Researcher: The target is a bacterial acyl-CoA thioesterase. Where does our 77-residue minibinder sit on it?

Modeller: Across several strands, their neighbouring loops and a helical stretch near the C terminus. Every structure and binding verdict here is computed, not measured.

Researcher: The target sequence is MEQPTRTIAESATTLSQIILPSQTNPAGTAHGGELLKMMDNCAGACATKHSRSIVVTAAIDNINFHSPIYMGNMATCKANITYVSNSSMEIAVNIDAEDLLQGTKQCCMTAYFTFVALDDNLKPKKIPQLELQNPVEEAEFEEGRQRSKERKENPKICWMSLY

The starting binder is MSEFEELLEKLLSNEEVDFEEAKKVVRDEAQVFEGILTLKEFIERLKATVYEIKEDNPDFKEDAFNEFMEKLKKELS

The two are predicted to dock like this:
């Protein structure tokens, strides 16, 4: 049976990895680029699960670095959709770090990623809409709508300024 | 306004863009991302950004844009 809408939970994605020495600067903290790559991969998987299509990053908004992530920490990235349009998906992404020896956890990084779904000809395609299940999801959807509106009214390459 | 920002405005506005000038501008801008994104990946993200911005605009000449960007990707890759 074909579903015309999907829930946010259906595509929610979690990835974890141990931060390796090769991913850190000399001070032993994870490079921001490595963390952005992890977020992009996690959010891309989430977007792919929702759309069942090839997806490409179109925007990254509201990146906040709350605390560093150290070599040997377990970084856990979680991604969930907040807003969908006709062919694009906004996804909230966060990375938490756990110090495995001490058992402490911190929220280290948050952002919103926007992906476009593409058909086999690499053109935008229509994707399923969301079935919103509670007031929190409804509020986040409206906030995401506003971020999308702002990008369309003030076009710029948001993902380029991060580097 | 940088040369790249001018290119983006033209792409969003259905304006004609000189292909050889676009190649130069895109190659120069993509060098900032060396080691982070391949040139192909940079171009794909640029395409996606334009698609997202124009997804609700029926006047956007999507097919012409796609053809231009695919040619650009092929020649720069």
């Amino acid at each position: 049976m074909e579903q015309p809408t999907r829930t946010i939970a259906e595509s929610a994605t979690t990835l974890s990895q141990i931060i390796l020495p090769s991913q850190t600067n000399p001070a032993g903290t994870a490079h921001g680029g490595e963390l952005l790559k992890m977020m992009d991969n996690c959010a891309g998987a989430c977007a792919t699960k929702h759309s069942r299509s090839i997806v490409v990053t179109a925007a990254i908004d509201n990146i906040n670095f709350h605390s560093p992530i150290y070599m040997g920490n377990m970084a856990t990235c979680k991604a969930n959709i907040t807003y969908v349009s006709n062919s694009s998906m906004e996804i909230a992404v966060n990375i938490d770090a756990e110090d495995l020896l001490q058992g402490t956890k911190q929220c280290c990084m948050t952002a919103y990623f926007t992906f476009v779904a593409l058909d086999d000809n690499l053109k935008p395609k229509k994707i399923p809409q969301l079935e919103l299940q509670n007031p929190v999801e409804e509020a986040e959807f409206e906030e995401g709508r506003q971020r999308s509106k702002e990008r369309k009214e003030n076009p710029k390459i948001c993902w380029m300024s991060l580097y | 306004m940088s040369e790249f920002e001018e290119l983006l405005e033209k792409l969003l506005s259905n304006e004609e863009v000189d292909f050889e000038e676009a190649k130069k501008v895109v190659r120069d801008e993509a060098q900032v991302f060396e080691g982070i994104l391949t040139l192909k990946e940079f171009i794909e993200r640029l395409k996606a950004t334009v698609y997202e911005i124009k997804e609700d605009n029926p006047d956007f000449k999507e097919d012409a844009f796609n053809e231009f960007m695919e040619k650009l990707k092929k020649e720069l890759s």

The first mutant changes binder Leu8 to Phe, Leu46 to Ile and Glu52 to Arg. On the target, Leu8 contacts Lys156 and Ile157, Leu46 grazes Ile157 and Trp159, and Glu52 lies on Thr114 and Val116, salt-bridging Arg151. Improvement or regression?

Modeller: A large predicted regression, with no reliable placement. Putting a positive charge beside target Arg151 may contribute, but the mutations aren't separated.

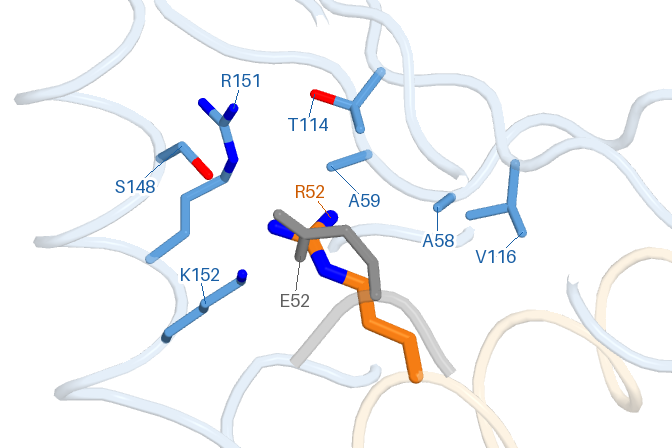
Glu52 to Arg near target Thr114, Val116 and Arg151, with the old side chain gray, the new orange and target residues blue. Throughout, dashed lines are the polar contacts of just the one model drawn; the description keeps to bonds found in a majority of the models.

Researcher: Binder Glu70 brushes target Leu122. Up, down or flat after Glu70 to Lys?

Modeller: Predicted flat. The lysine makes no lasting contact, so charge probably matters little here.

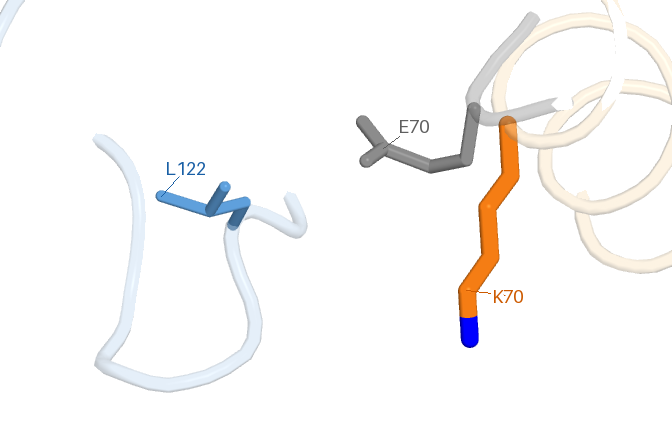
Glu70 to Lys beside target Leu122.

Researcher: Suppose we take Ala48 to Tyr, Ile53 to Leu and Glu70 to Arg. Ala48 sits against target Val56, Ala58 and Val116, Ile53 against Pro155, and Glu70 near Leu122. Which way would binding move?

Modeller: Sharply downward in the prediction, leaving no credible complex. Tyrosine may not fit where a methyl group sat, though it isn't tested alone.

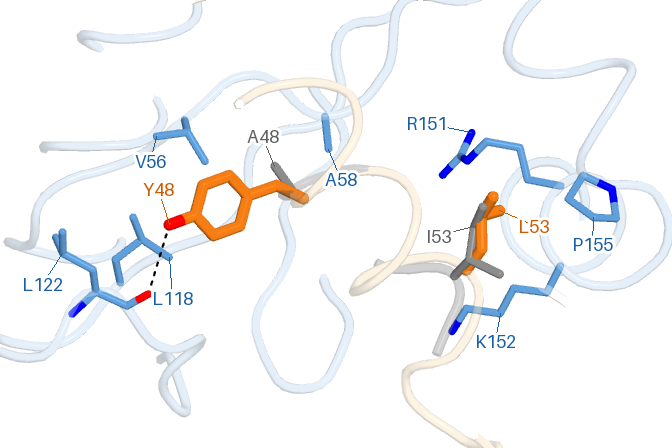
Ala48 to Tyr and Ile53 to Leu, with target Val56, Ala58 and Pro155.

Researcher: Evaluate Phe33 to Lys, Ile36 to Arg and Arg45 to Phe. Phe33 contacts target Trp159, Met160 and Tyr163, and Ile36 meets Tyr163. Arg45 pairs with Asp40 and rests on Thr57 and Trp159.

Modeller: Predicted affinity falls steeply, and the binder's position becomes uncertain. Two hydrophobic contacts turn charged and a salt bridge partner disappears; any of these could be responsible.

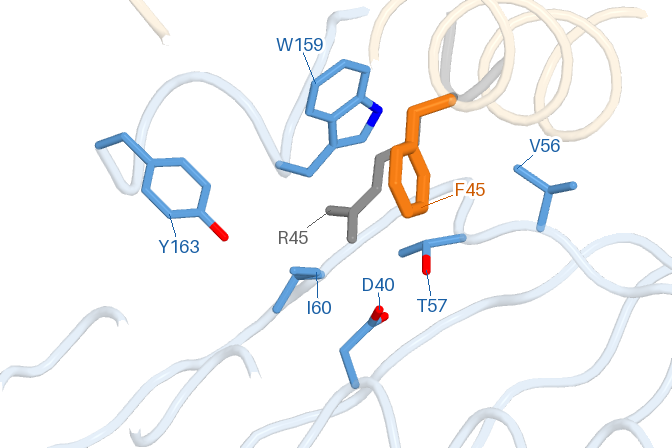
Arg45 to Phe, overlaid on the starting pose, with target Asp40, Thr57 and Trp159.

Researcher: Glu55 hydrogen-bonds to target Ser85, Ser87 and Ser88 and salt-bridges Lys152. What does Glu55 to Asp do to complex formation?

Modeller: It is predicted to be disfavoured. Aspartate keeps Ser85 and Lys152 and adds a backbone hydrogen bond with Asn86, but loses Ser87 and Ser88. The charge is unchanged, so shorter reach is the likely problem.

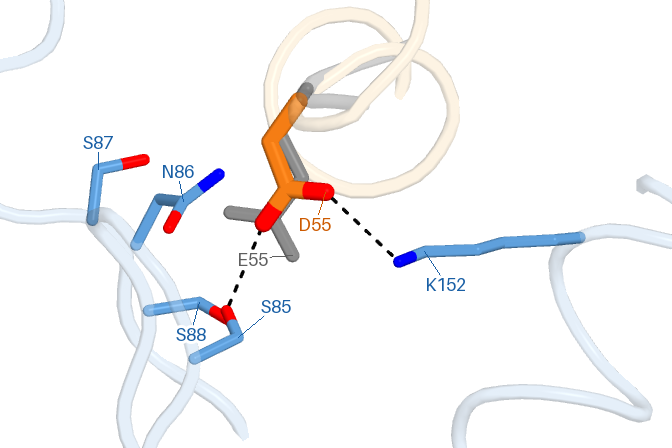
Glu55 to Asp among target Ser85, Ser87, Ser88 and Lys152.

Researcher: Asp63 salt-bridges target Lys123. Can I order Asp63 to Glu without losing binding?

Modeller: Yes, predicted binding holds steady. Glutamate only skims Lys123, suggesting that bridge contributes little. The starting binder remains the working design.

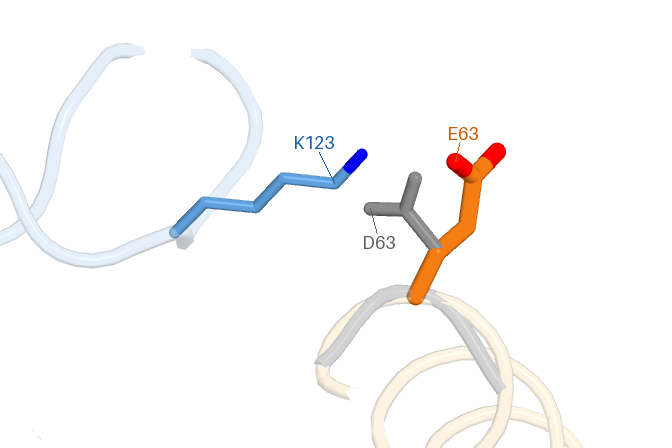
Asp63 to Glu beside target Lys123.

Researcher: Next are Phe4 to Val, Thr49 to Glu and Glu52 to Ala. Phe4 contacts target Ile157 and Met160. Thr49 touches Ile157 and hydrogen-bonds to Trp159 and the Ala58 backbone, while Glu52 meets Thr114, Val116 and Arg151. Better or worse?

Modeller: Far worse, by prediction, with no dependable docking. Two side chains shrink and a charge replaces a small hydrogen-bonding residue, so the cause is unresolved.

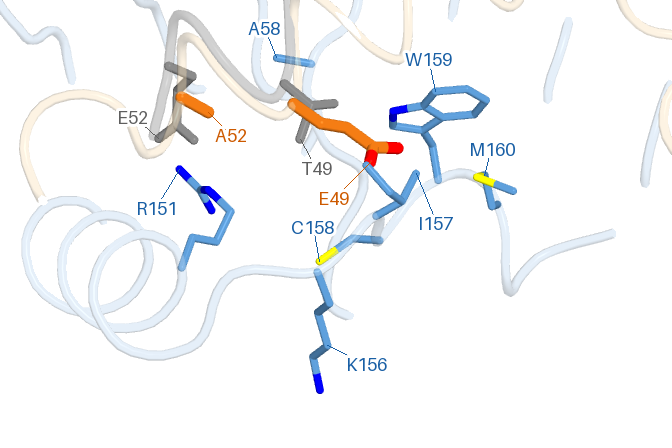
Glu52 to Ala and Thr49 to Glu, overlaid on the starting pose, with target Ala58, Arg151 and Trp159.

Researcher: Up, down or flat for Ile36 to Met, Lys47 to Glu and Glu55 to Tyr? Ile36 contacts target Tyr163, Lys47 grazes Leu122, and Glu55 engages the serines and Lys152.

Modeller: Predicted far down, without a trustworthy pose. Losing the carboxylate at 55 is a plausible cause, though the other mutations could contribute.

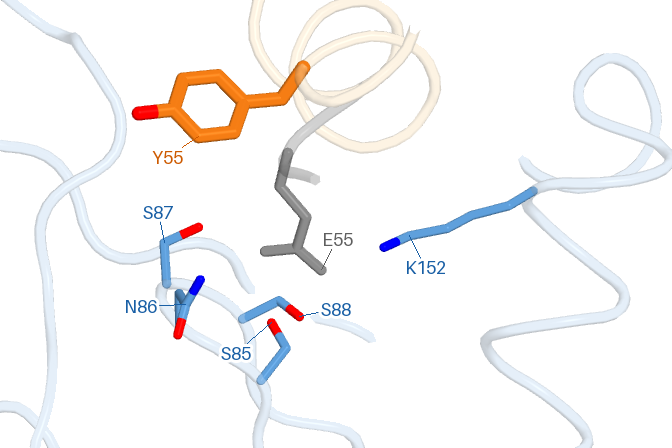
Glu55 to Tyr with target Ser85, Ser87, Ser88 and Lys152.

Researcher: What if the working design acquires Glu52 to Tyr, changing the residue against target Thr114, Val116 and Arg151?

Modeller: Predicted binding moves upward. Tyrosine nestles against Ala58, Ser88, Thr114, Arg151, Lys152 and Cys158, and hydrogen-bonds to Ser148 and Arg151. A ring with a polar tip seems to fill this mixed pocket well enough to outweigh the lost salt bridge. This becomes the working design.

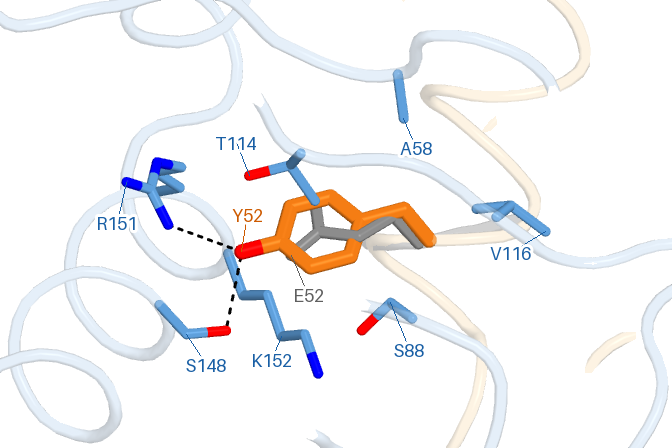
Glu52 to Tyr among target Ala58, Thr114, Ser148 and Arg151.

Researcher: How do Phe33 to Glu, Ile53 to Val and Asp56 to Gly affect affinity? Phe33 now contacts target Trp159, Leu162 and Tyr163, Ile53 touches Lys152 and Pro155, and Asp56 pairs with Lys152.

Modeller: Predicted affinity decreases. Valine keeps its partners, but Glu33 retains only Leu162 and Gly56 has no stable contact. Lost aromatic packing, the lost salt bridge or both could explain it.

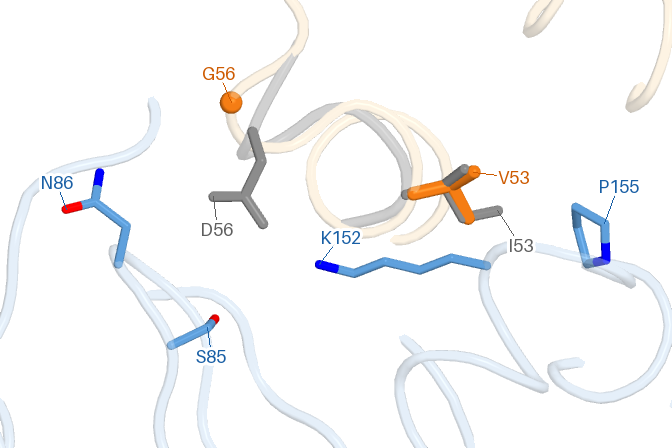
Ile53 to Val and Asp56 to Gly near target Lys152 and Pro155.

Researcher: Predict complex formation after Glu55 to Arg, at the residue bonded to the target's serines and Lys152.

Modeller: It is predicted to be strongly disfavoured, and no convincing arrangement emerges. Arginine is bulkier and probably repels Lys152. Together with the aspartate result, this suggests both charge and length matter.

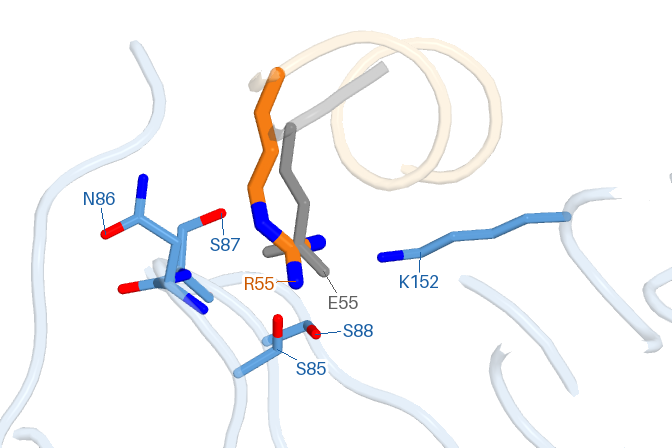
Glu55 to Arg, overlaid on the working design's pose, with target Ser85, Ser87, Ser88 and Lys152.

Researcher: Can I safely order Tyr52 to Gln, Glu62 to Leu and Asn66 to Thr? Tyr52 fills the target pocket by Arg151, Glu62 rests on Pro124, and Asn66 brushes Leu122 and Lys123.

Modeller: No, predicted binding drops heavily, and the binder finds no settled position. Removing the ring is one suspect, but this mutant can't apportion the loss.

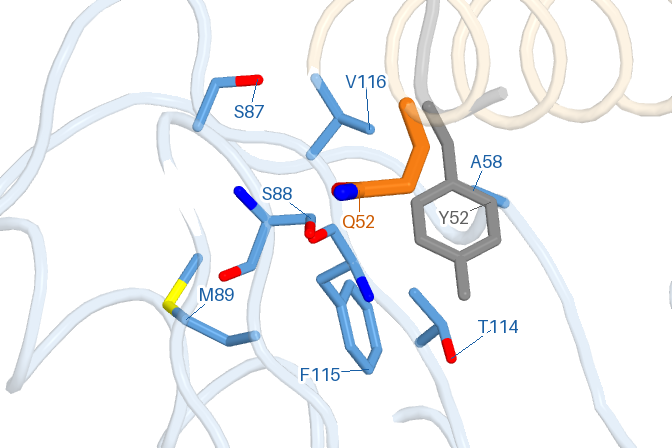
Tyr52 to Gln, overlaid on the working design's pose, with target Ala58, Ser88 and Thr114.

Researcher: Take Tyr52 to Gln alone, where tyrosine hydrogen-bonds to target Ser148 and Arg151. Improvement or regression?

Modeller: A predicted regression, though a milder one. Glutamine contacts just Thr114 and Val116, apparently leaving the pocket underfilled. The mutations at 62 and 66, singly or together, probably deepened the previous loss.

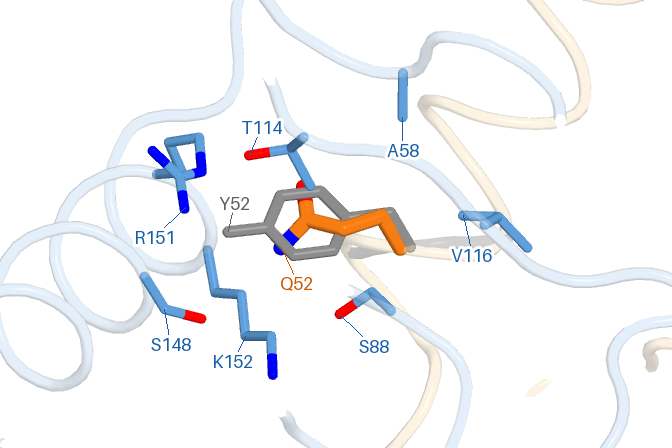
Tyr52 to Gln among target Thr114, Val116, Ser148 and Arg151.

Researcher: Now Ala48 to Phe, Ile53 to Met and Glu55 to Val. Ala48 faces target Val56 and Ala58, Ile53 touches Lys152 and Pro155, and Glu55 binds the serines and Lys152. Up, down or flat?

Modeller: Well down in the prediction, with no clear binding mode. Phenylalanine may crowd the strands, and valine cannot make glutamate's side-chain bonds. Neither effect is isolated.

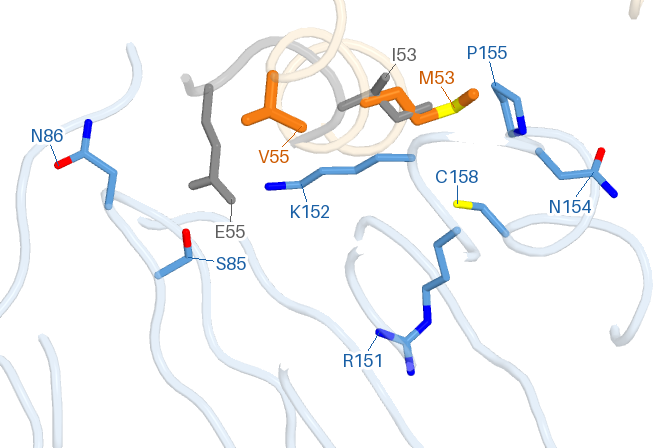
Glu55 to Val and Ile53 to Met, overlaid on the working design's pose, with target Ser85, Lys152 and Pro155.

Researcher: Where would binding go with Lys47 to Leu, Asp63 to Glu and Glu70 to Lys? Asp63 pairs with target Lys123; the other two currently make no persistent contact.

Modeller: Upward, the prediction says. Leu47 lies against target Leu118 and Leu122, Glu63 keeps the salt bridge, and Lys70 grazes Asn121 and Leu122. Binder Arg45 also regains its bridge to target Asp40. Burying leucine against leucines is a plausible reason, since the other mutations were individually neutral in the starting binder, but Leu47 isn't tested alone. All three join the working design.

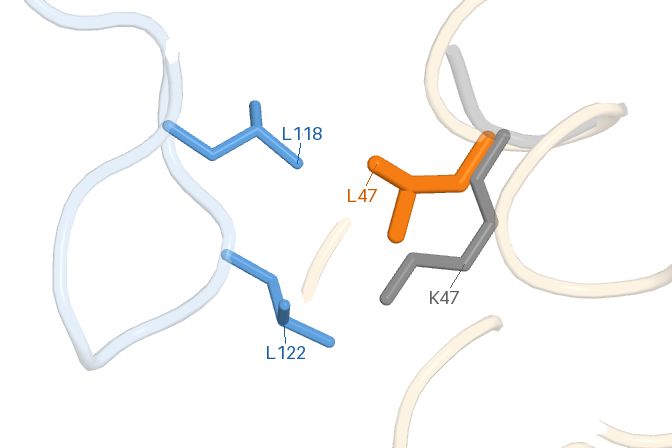
Lys47 to Leu beside target Leu118 and Leu122.

Researcher: Evaluate Tyr52 to Arg, replacing the ring that contacts target Ala58, Arg151 and Lys152.

Modeller: Predicted affinity decreases sharply, with no reliable docking. A positive side chain probably suits a pocket lined by Arg151 and Lys152 poorly, which also fits the first mutant.

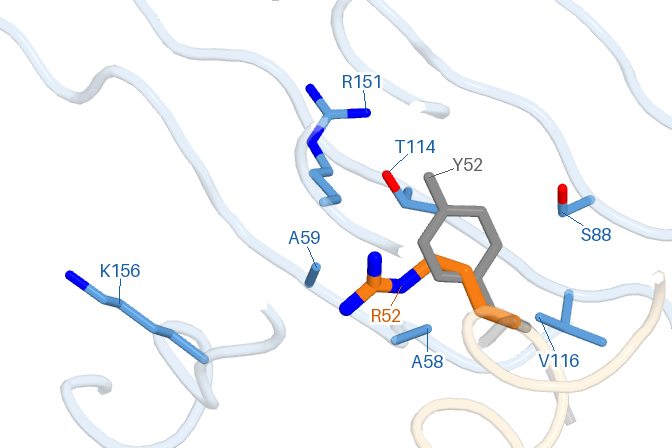
Tyr52 to Arg near target Ala58, Thr114 and Arg151.

Researcher: Thr49 hydrogen-bonds to the backbone of target Ala58. What does Thr49 to Ser do to complex formation?

Modeller: It is predicted to be essentially unaffected. Serine keeps that bond and adds one to Trp159, suggesting the hydroxyl matters more than the methyl. Thr49 stays.

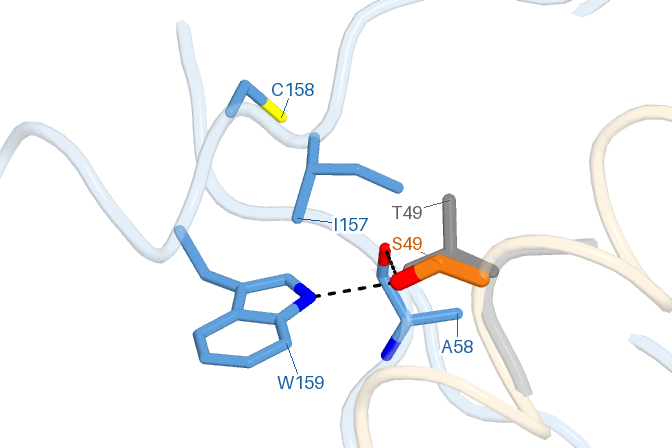
Thr49 to Ser with target Ala58 and Trp159.

Researcher: Can I order Ser13 to Asn, Tyr51 to Leu and Asp59 to Asn without worry? Only Tyr51 steadily touches the target, at Leu118, Lys123, Pro124 and the Leu122 backbone.

Modeller: Yes, binding is expected to hold. Neither asparagine engages the target, Leu51 keeps only Pro124, and binder Leu47 loses target Leu118. The contacts don't explain why this costs so little. The working design is unchanged.

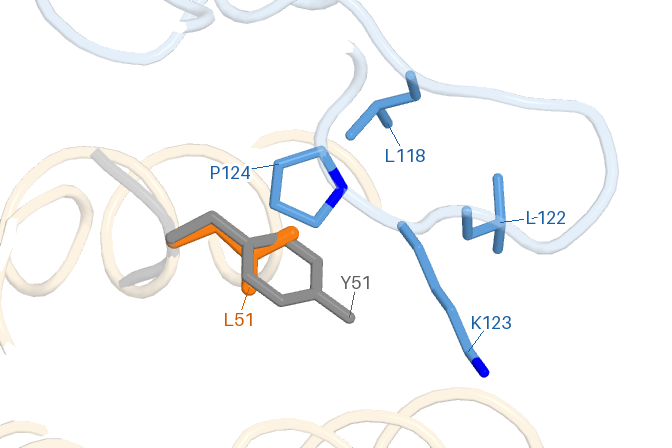
Tyr51 to Leu with target Leu118, Leu122, Lys123 and Pro124.

Researcher: Consider Leu47 to Met, Glu63 to Asp and Ala64 to Glu. Leu47 contacts target Leu118 and Leu122, Glu63 pairs with Lys123, and Ala64 has no steady partner. Improvement or regression?

Modeller: Neither; predicted binding is on par. Methionine keeps Leu122, aspartate keeps the salt bridge, and Glu64 stays clear. These conservative swaps at 47 and 63 seem to preserve enough, but none of the mutations is adopted.

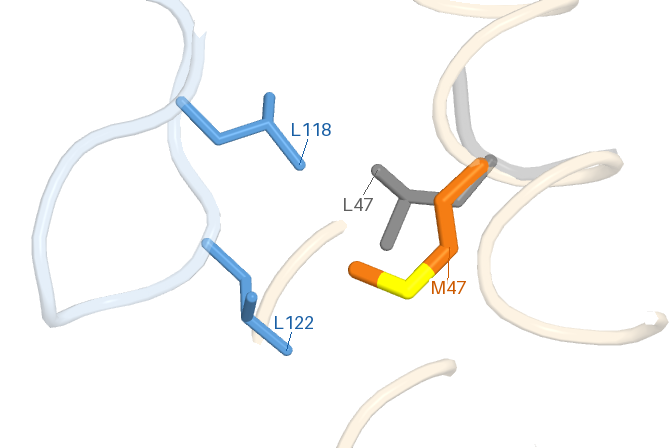
Leu47 to Met beside target Leu118 and Leu122.

Researcher: Which design comes out best overall?

Modeller: The one carrying Lys47 to Leu, Glu52 to Tyr, Asp63 to Glu and Glu70 to Lys. It has a confidently modelled interface and better predicted binding than the start.

Its sequence is MSEFEELLEKLLSNEEVDFEEAKKVVRDEAQVFEGILTLKEFIERLLATVYYIKEDNPDFKEEAFNEFMKKLKKELS

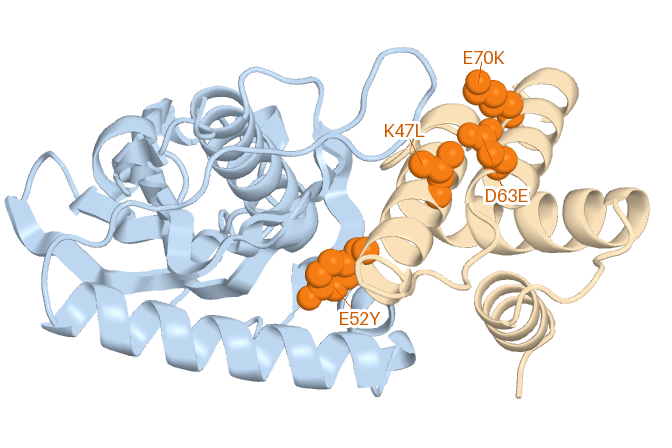
The final complex, target pale blue and binder pale orange, with side chains that differ from the start as orange spheres.

Researcher: So what does this target want from a binder?

Modeller: The predictions favour tyrosine at binder position 52, filling the pocket by target Ser148 and Arg151, and glutamate at 55, reaching the serines and Lys152. They disfavour arginine at either, glutamine at 52 and aspartate at 55. A small hydroxyl side chain suits 49, against the target's Ala58 backbone.

With less certainty, because these were changed in groups, they favour leucine or methionine at 47 against target Leu122, alanine rather than an aromatic at 48, and an uncharged, hydrophobic residue such as phenylalanine at 33 by target Leu162 and Tyr163. The same caution applies to keeping binder Arg45 and Asp56 opposite target Asp40 and Lys152. Binder position 63 accepts either acid, and 70 tolerates either charge.